Side-chain changes in a minibinder against a Streptomyces DNA-binding protein

The target was a DNA-binding protein from Streptomyces, or possibly one domain of it. Its site combined helices and a proline-rich loop near the N terminus with a central helix and a later helix and loop.

Target sequence: MSTPEYERFQAATIRRPDDAPPATPLAWHAERLTEHDNRLANRSLREDFPYEIERGDLGDALAAIALRESMHRMIEAQCGSRIREAMEMGATWYEMAAALDITPDEARTLLREWADGQHRLHRGDVERAADSPLGLTPERHAQVLALTELGDSETVRAAVR

The starting binder had 71 residues and three helices: SFQEEIDRAMELVVEMIANPKITVSDVTDEAALQAILWAAEVLLLNIDLSPEQRARVEQIKRDAEYLIARQ

The two are predicted to dock like this:
Amino acid sequence: MSTPEYERFQAATIRRPDDAPPATPLAWHAERLTEHDNRLANRSLREDFPYEIERGDLGDALAAIALRESMHRMIEAQCGSRIREAMEMGATWYEMAAALDITPDEARTLLREWADGQHRLHRGDVERAADSPLGLTPERHAQVLALTELGDSETVRAAVR
Amino acid sequence: SFQEEIDRAMELVVEMIANPKITVSDVTDEAALQAILWAAEVLLLNIDLSPEQRARVEQIKRDAEYLIARQ
């Protein structure tokens, strides 16, 4: 059962990527995009189509573009954490590069940039005296960066969890 | 507003990680529960969490899902 406020949120007008609130999941974005795309697809149905339909307009087209950009940004932001996980499960840089359709060195850069950001997050929490600092401790940061030193065909031993 | 619930949810989840006495069971509003669930998912996908922190966030996520399902 949902509240009227939540339902209005679901119907929110999207025109820019940032109109989707932070901390909303990729699935929410995909559902909103699908609704706009469906209305746009109805534009190709003949005028005598025998069922009630909503035909999309410019607003639907703009919302679809903004939602696709929002989803792109979310996917890109998560890439480093996905690389770290796969490498610790035993993936090679060749496999990572293939999965992303980029070079092994480009994949290493994505991991390094993400890891550095996670380390900065941790240091910021420590400076604020947070009770449970998030992100990569100095020790974990070094461990993650060490993955970038593996050769393209090398793997971490499968004992990593 | 629901946007305000989303903004608060990340702060609350971070607080729950640090303090096991603060739990989802005190949250009764469905919008707040949904925002908490989403914040937990964002943390699991984007932030490196220690094993203890991850277990805590996974529990927060499951508790929110349970409470939402009871609505």

All structures and effects on binding described here came from computational prediction, not from laboratory measurement. Each variant was made from the baseline, meaning the best design up to that point, and every mutation was in the binder.

Variant 1. D48T/Q53L changed a loop aspartate that formed a salt bridge with target R84 and lay against W114, Q118, G135 and L136, along with a helix 3 glutamine that hydrogen-bonded to target S132 and P133. The variant was predicted to be a far poorer binder than the baseline and was dropped. It could not be placed reliably on the target. Lost polar contacts or a branched threonine in the loop may have been responsible, but the two mutations were not separated.

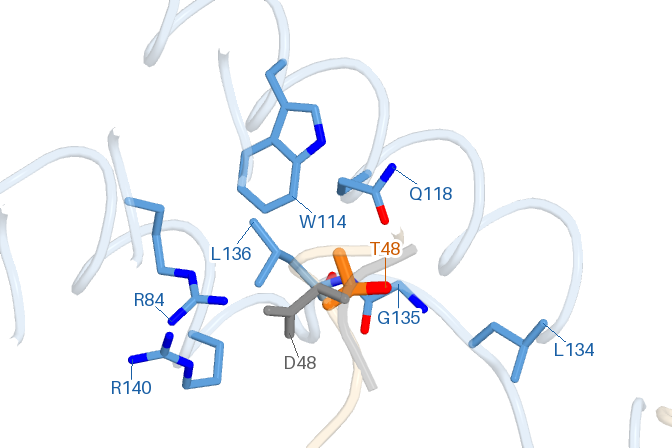
D48T laid onto the earlier design's pose, with the old side chain gray, the new one orange and target residues, including R84, W114 and Q118, blue. In every panel, a dashed line is a polar contact in that particular model; the description keeps to bonds found in a majority of the models.

Variant 2. L43K put lysine in place of a helix 2 leucine that only grazed target L134. It seemed to hurt predicted binding severely and was discarded. The model gave no dependable arrangement of the complex. So faint a contact hardly explained the loss, and the leucine may instead have supported the binder's own fold.

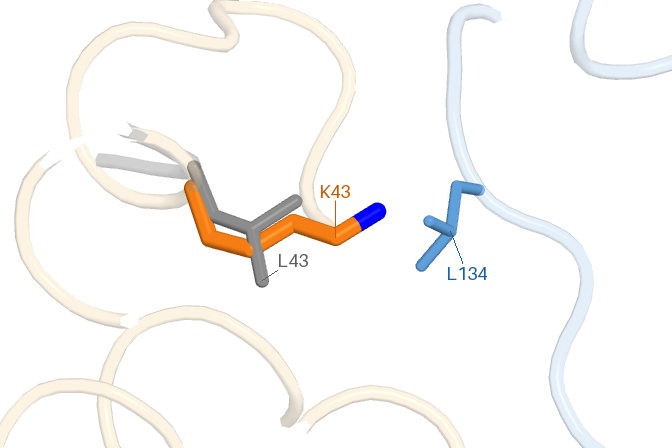
L43K laid onto the earlier design's pose, beside target L134.

Variant 3. Q3Y replaced a helix 1 glutamine that rested against target P21. The variant was predicted to bind about as well as the baseline, so Q3 stayed. The tyrosine kept the proline contact and also reached target F9, but the added contact apparently contributed little.

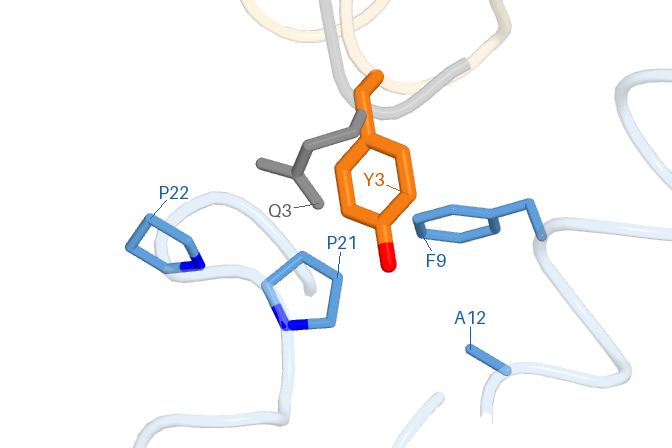
Q3Y with target F9, A12, P21 and P22.

Variant 4. W38R exchanged a helix 2 tryptophan nestled among target Y6, F9, T24, P25 and W28. The modelled interaction suffered greatly, and W38 was retained. No trustworthy placement emerged for the variant. A flexible, charged arginine was probably a poor substitute for a broad ring in this largely aromatic, nonpolar patch.

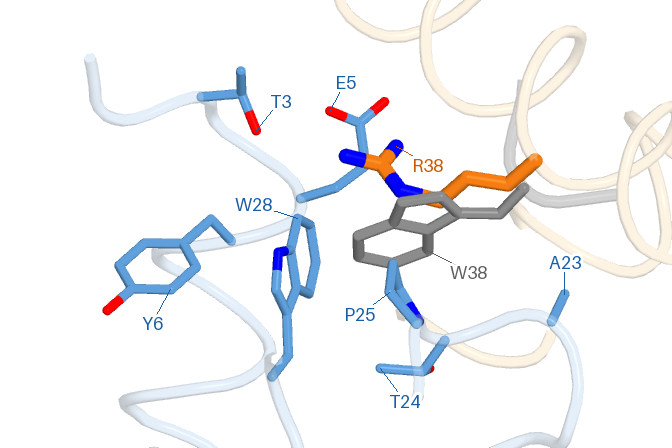
W38R with target residues including Y6, T24, P25 and W28.

Variant 5. V42F enlarged a helix 2 valine that touched target A23. It was predicted to be highly beneficial for binding, and the variant became the baseline. The phenylalanine covered target P22 as well as A23, plausibly because its ring spanned more of this nonpolar loop. Binder F2 also shifted from target E5 and Y6 toward A12, P21 and T24, while binder I6 lost touch with target F9, so a reseating of helix 1 may have contributed.

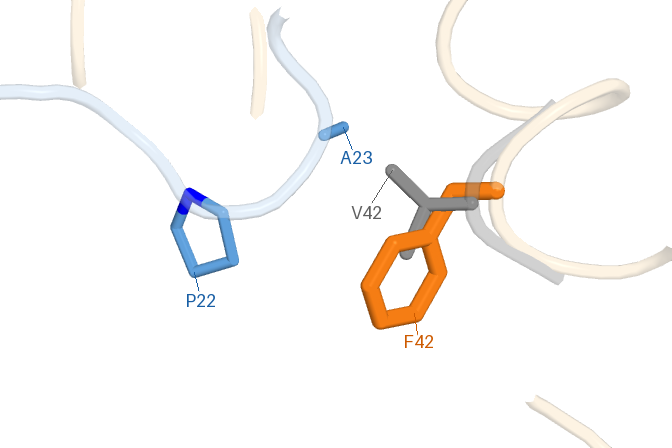
V42F with target P22 and A23.

Variant 6. N46Y altered a helix 2 asparagine that lay against target Q78 and hydrogen-bonded through its backbone to target Q118. Predicted binding was on par with the baseline, and the mutation was not kept. The tyrosine preserved those contacts, touched target A77, and hydrogen-bonded to Q78 and the backbone of M74. The new bonds may only have repaid the cost of removing water from the polar groups.

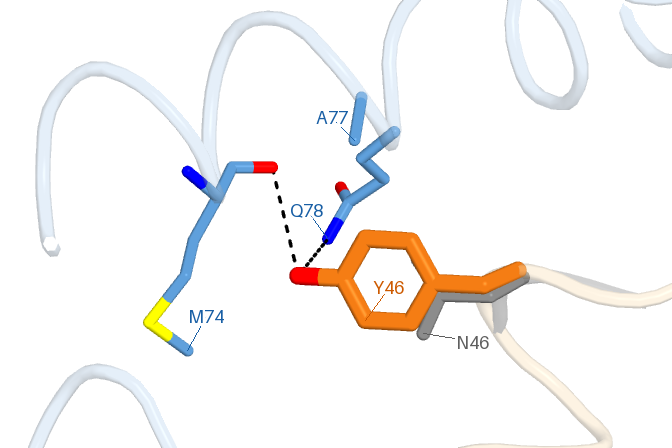
N46Y with target M74, A77 and Q78.

Variant 7. V14R/D48S changed a helix 1 valine that just brushed target L134 and the loop aspartate beside target W114, Q118, G135 and L136. The pair seemed to help predicted binding and joined V42F in the baseline. R14 formed a salt bridge with target D125 and leaned on L134. S48 kept the aspartate's contacts, including backbone hydrogen bonds to target Q118 and G135, although binder N46 lost its bond to Q118. The new salt bridge was a plausible contributor, and the aspartate, no longer paired with target R84 in the preceding baseline, may have been easy to spare. Neither mutation was tested alone.

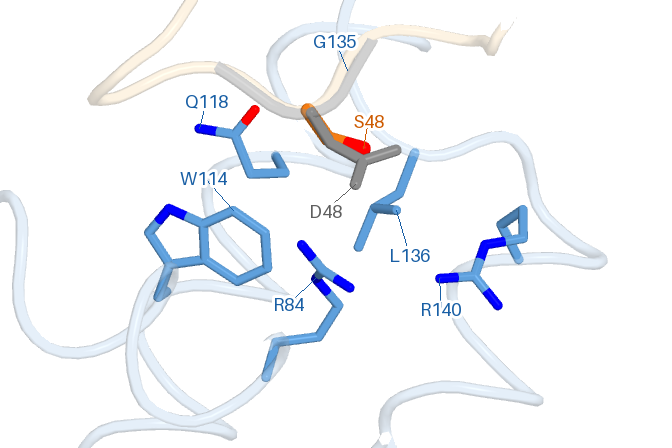
D48S with target R84, W114, Q118, G135, L136 and R140.

Variant 8. Q3R placed a positive charge at the helix 1 position next to target P21. Against the baseline, the variant bound about equally well in the model and was set aside. The arginine stayed on P21 and hydrogen-bonded to the backbone of target D18, and binder N46 regained its bond to target Q118. Holding a long, mobile side chain still may have offset any gain.

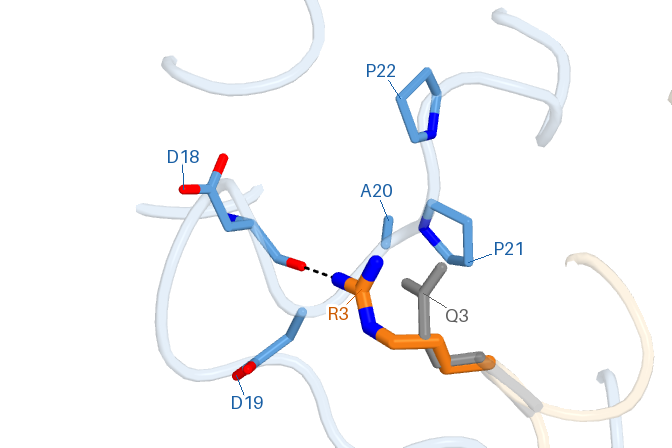
Q3R with target D18, D19, A20, P21 and P22.

Variant 9. W38F/I47H replaced the tryptophan among target Y6, F9, T24, P25 and W28, together with a loop isoleucine against target L121 and L134. The computed interaction suffered, and neither mutation was carried forward. F38 no longer reached target Y6 or F9. H47 kept target L121 and hydrogen-bonded to Q118 but lost L134, and binder F2 slipped away from target A12 and W28. Reduced nonpolar contact was a likely cause, though either mutation or both could have been responsible.

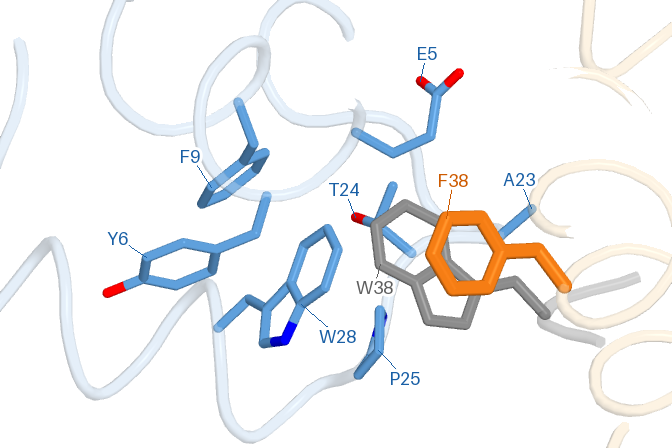
W38F with target residues including Y6, F9, T24, P25 and W28.

Variant 10. N46Y was tried on the newer baseline, where the asparagine touched target Q78 and its backbone hydrogen-bonded to target W114. It was predicted to be roughly neutral for binding, and N46 remained. The tyrosine again met target A77 and Q78 and bonded to the backbone of M74, while its own backbone bonded to target Q118. In both backgrounds, reaching further along this target helix seemed to bring no net advantage.

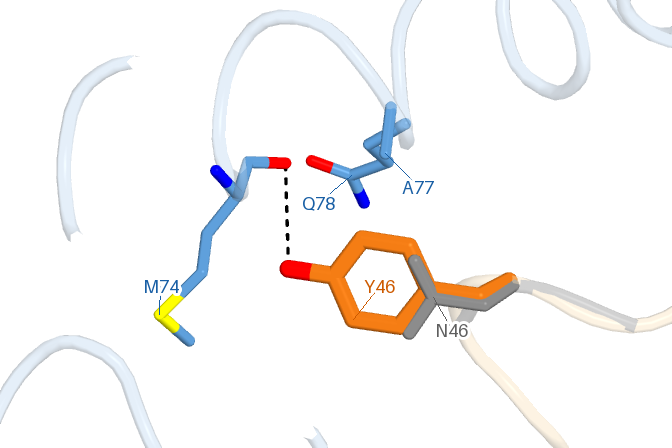
N46Y beside target M74, A77 and Q78.

Variant 11. W38E put an acidic side chain where the tryptophan met target Y6, F9, T24, P25 and W28. The prediction marked it as a likely poorer binder, leaving the baseline unchanged. Of those neighbours, the glutamate retained only P25 and W28. Since both charges had fared badly here, the loss of the large ring was the simplest explanation.

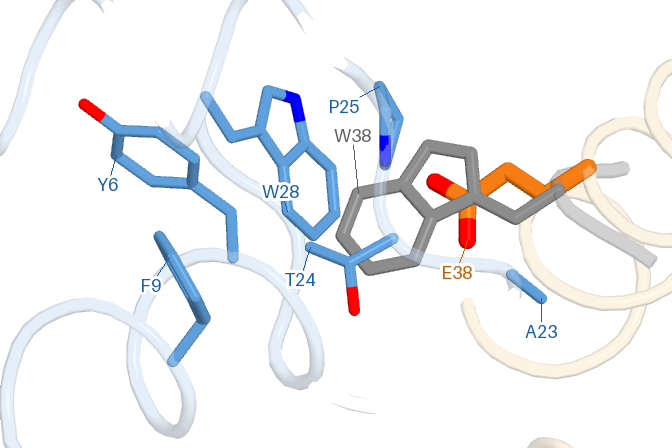
W38E with target Y6, F9, A23, T24, P25 and W28.

Variant 12. R14Y/Q53V changed the arginine that paired with target D125 and touched L134, and the glutamine that hydrogen-bonded to target S132 and the backbone of P133. The combination seemed to hurt predicted binding badly and was rejected. Its position on the target was too uncertain to read contacts from. Tyrosine lacked the charge for the salt bridge and valine the polar group for the hydrogen bonds, so either loss could have mattered.

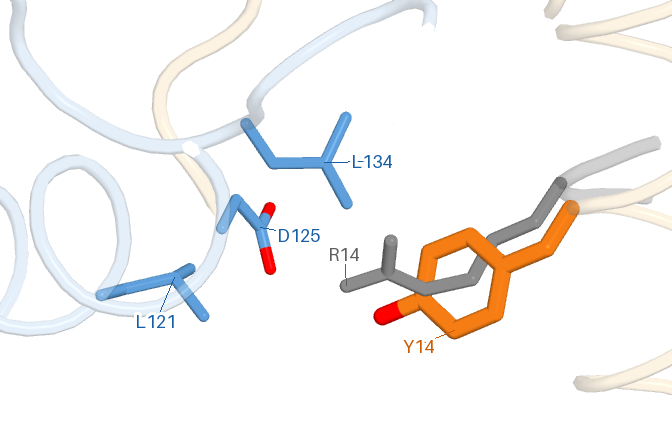
R14Y with target L121, D125 and L134.

Variant 13. Q3K substituted lysine for the glutamine beside target P21. The variant was expected to bind about as well as the baseline and was not adopted. The lysine simply maintained the proline contact. Together with the tyrosine and arginine results, this suggested that various long side chains could serve here.

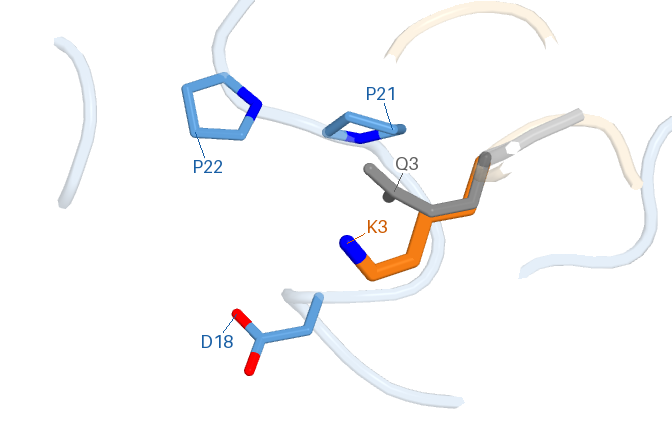
Q3K with target D18, P21 and P22.

Variant 14. F2M replaced a helix 1 phenylalanine surrounded by target F9, A12, P21, T24 and W28. The predicted interaction was essentially unaffected, and F2 stayed. The methionine reached all of these except A12, suggesting that a flexible nonpolar chain could stand in for the ring.

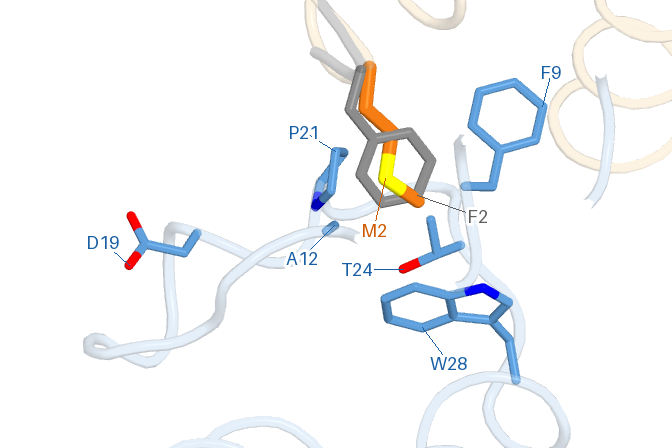
F2M with target F9, A12, D19, P21, T24 and W28.

Variant 15. F2W put a larger ring into the same pocket of target F9, A12, P21, T24 and W28. It was computed to be about neutral for binding, so the baseline held. The tryptophan added target I14 and A20 to those contacts, while binder W38 lost target Y6. The pocket appeared to accept bulky nonpolar residues without rewarding extra size.

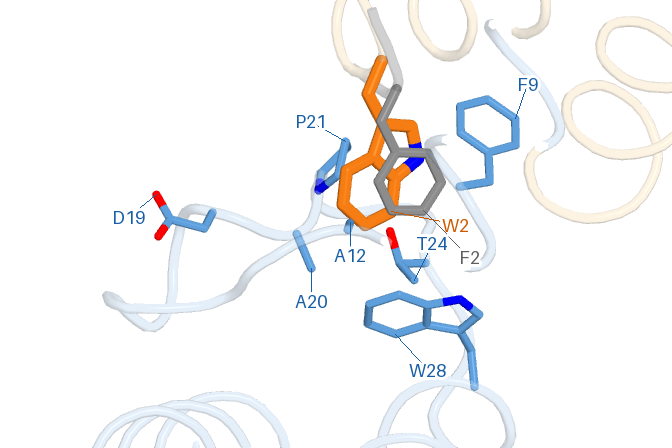
F2W with target residues including F9, A12, A20, P21, T24 and W28.

Variant 16. A39V enlarged a helix 2 alanine that made only glancing contact with target A23. The variant was predicted to be a better binder and became the baseline. The valine likewise only skimmed A23, so the contacts did not explain the gain.

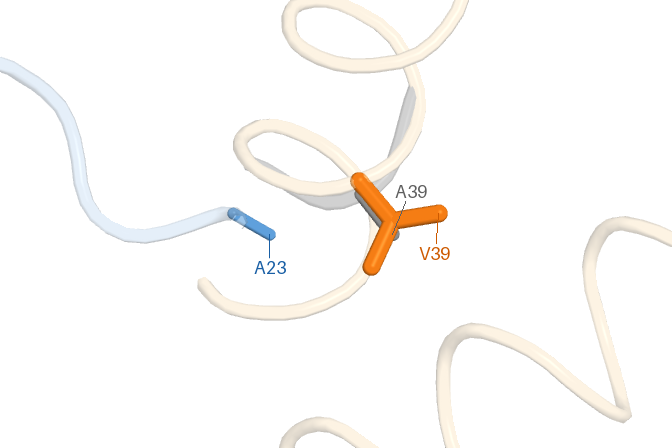
A39V with target A23.

The best design overall carried V14R/A39V/V42F/D48S. Its interface was modelled with confidence, and it was predicted to bind far better than the starting design.

Final sequence: SFQEEIDRAMELVREMIANPKITVSDVTDEAALQAILWVAEFLLLNISLSPEQRARVEQIKRDAEYLIARQ

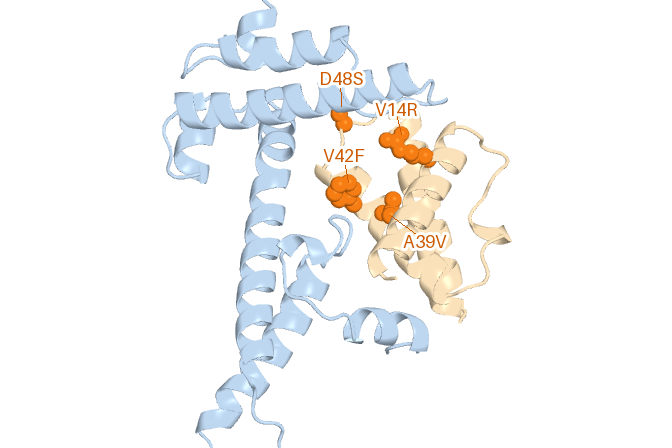
The whole final complex, with the target pale blue, the binder pale orange and the side chains of V14R/A39V/V42F/D48S as orange spheres.

Against the target's N-terminal helices and proline-rich loop, the predictions favored large nonpolar side chains on the binder: tryptophan at 38, phenylalanine at 42, and phenylalanine, methionine or tryptophan at 2. Valine was preferred to alanine at 39 for no evident reason. Extra contacts from binder positions 3 and 46 made little difference.

Against the target's later helix and loop, the favored binder had R14 to pair with target D125, a nonpolar I47 against target L121 and L134, a small S48 with its backbone bonded to target Q118 and G135, and a polar Q53 to reach target S132 and P133. These preferences were less certain because they came from paired mutations. The predictions argued against a charge at binder position 38, lysine at 43, and the combination of a smaller ring at 38 with histidine at 47. They also advised caution over a nonpolar residue at 53, since both variants carrying one were predicted to bind far worse.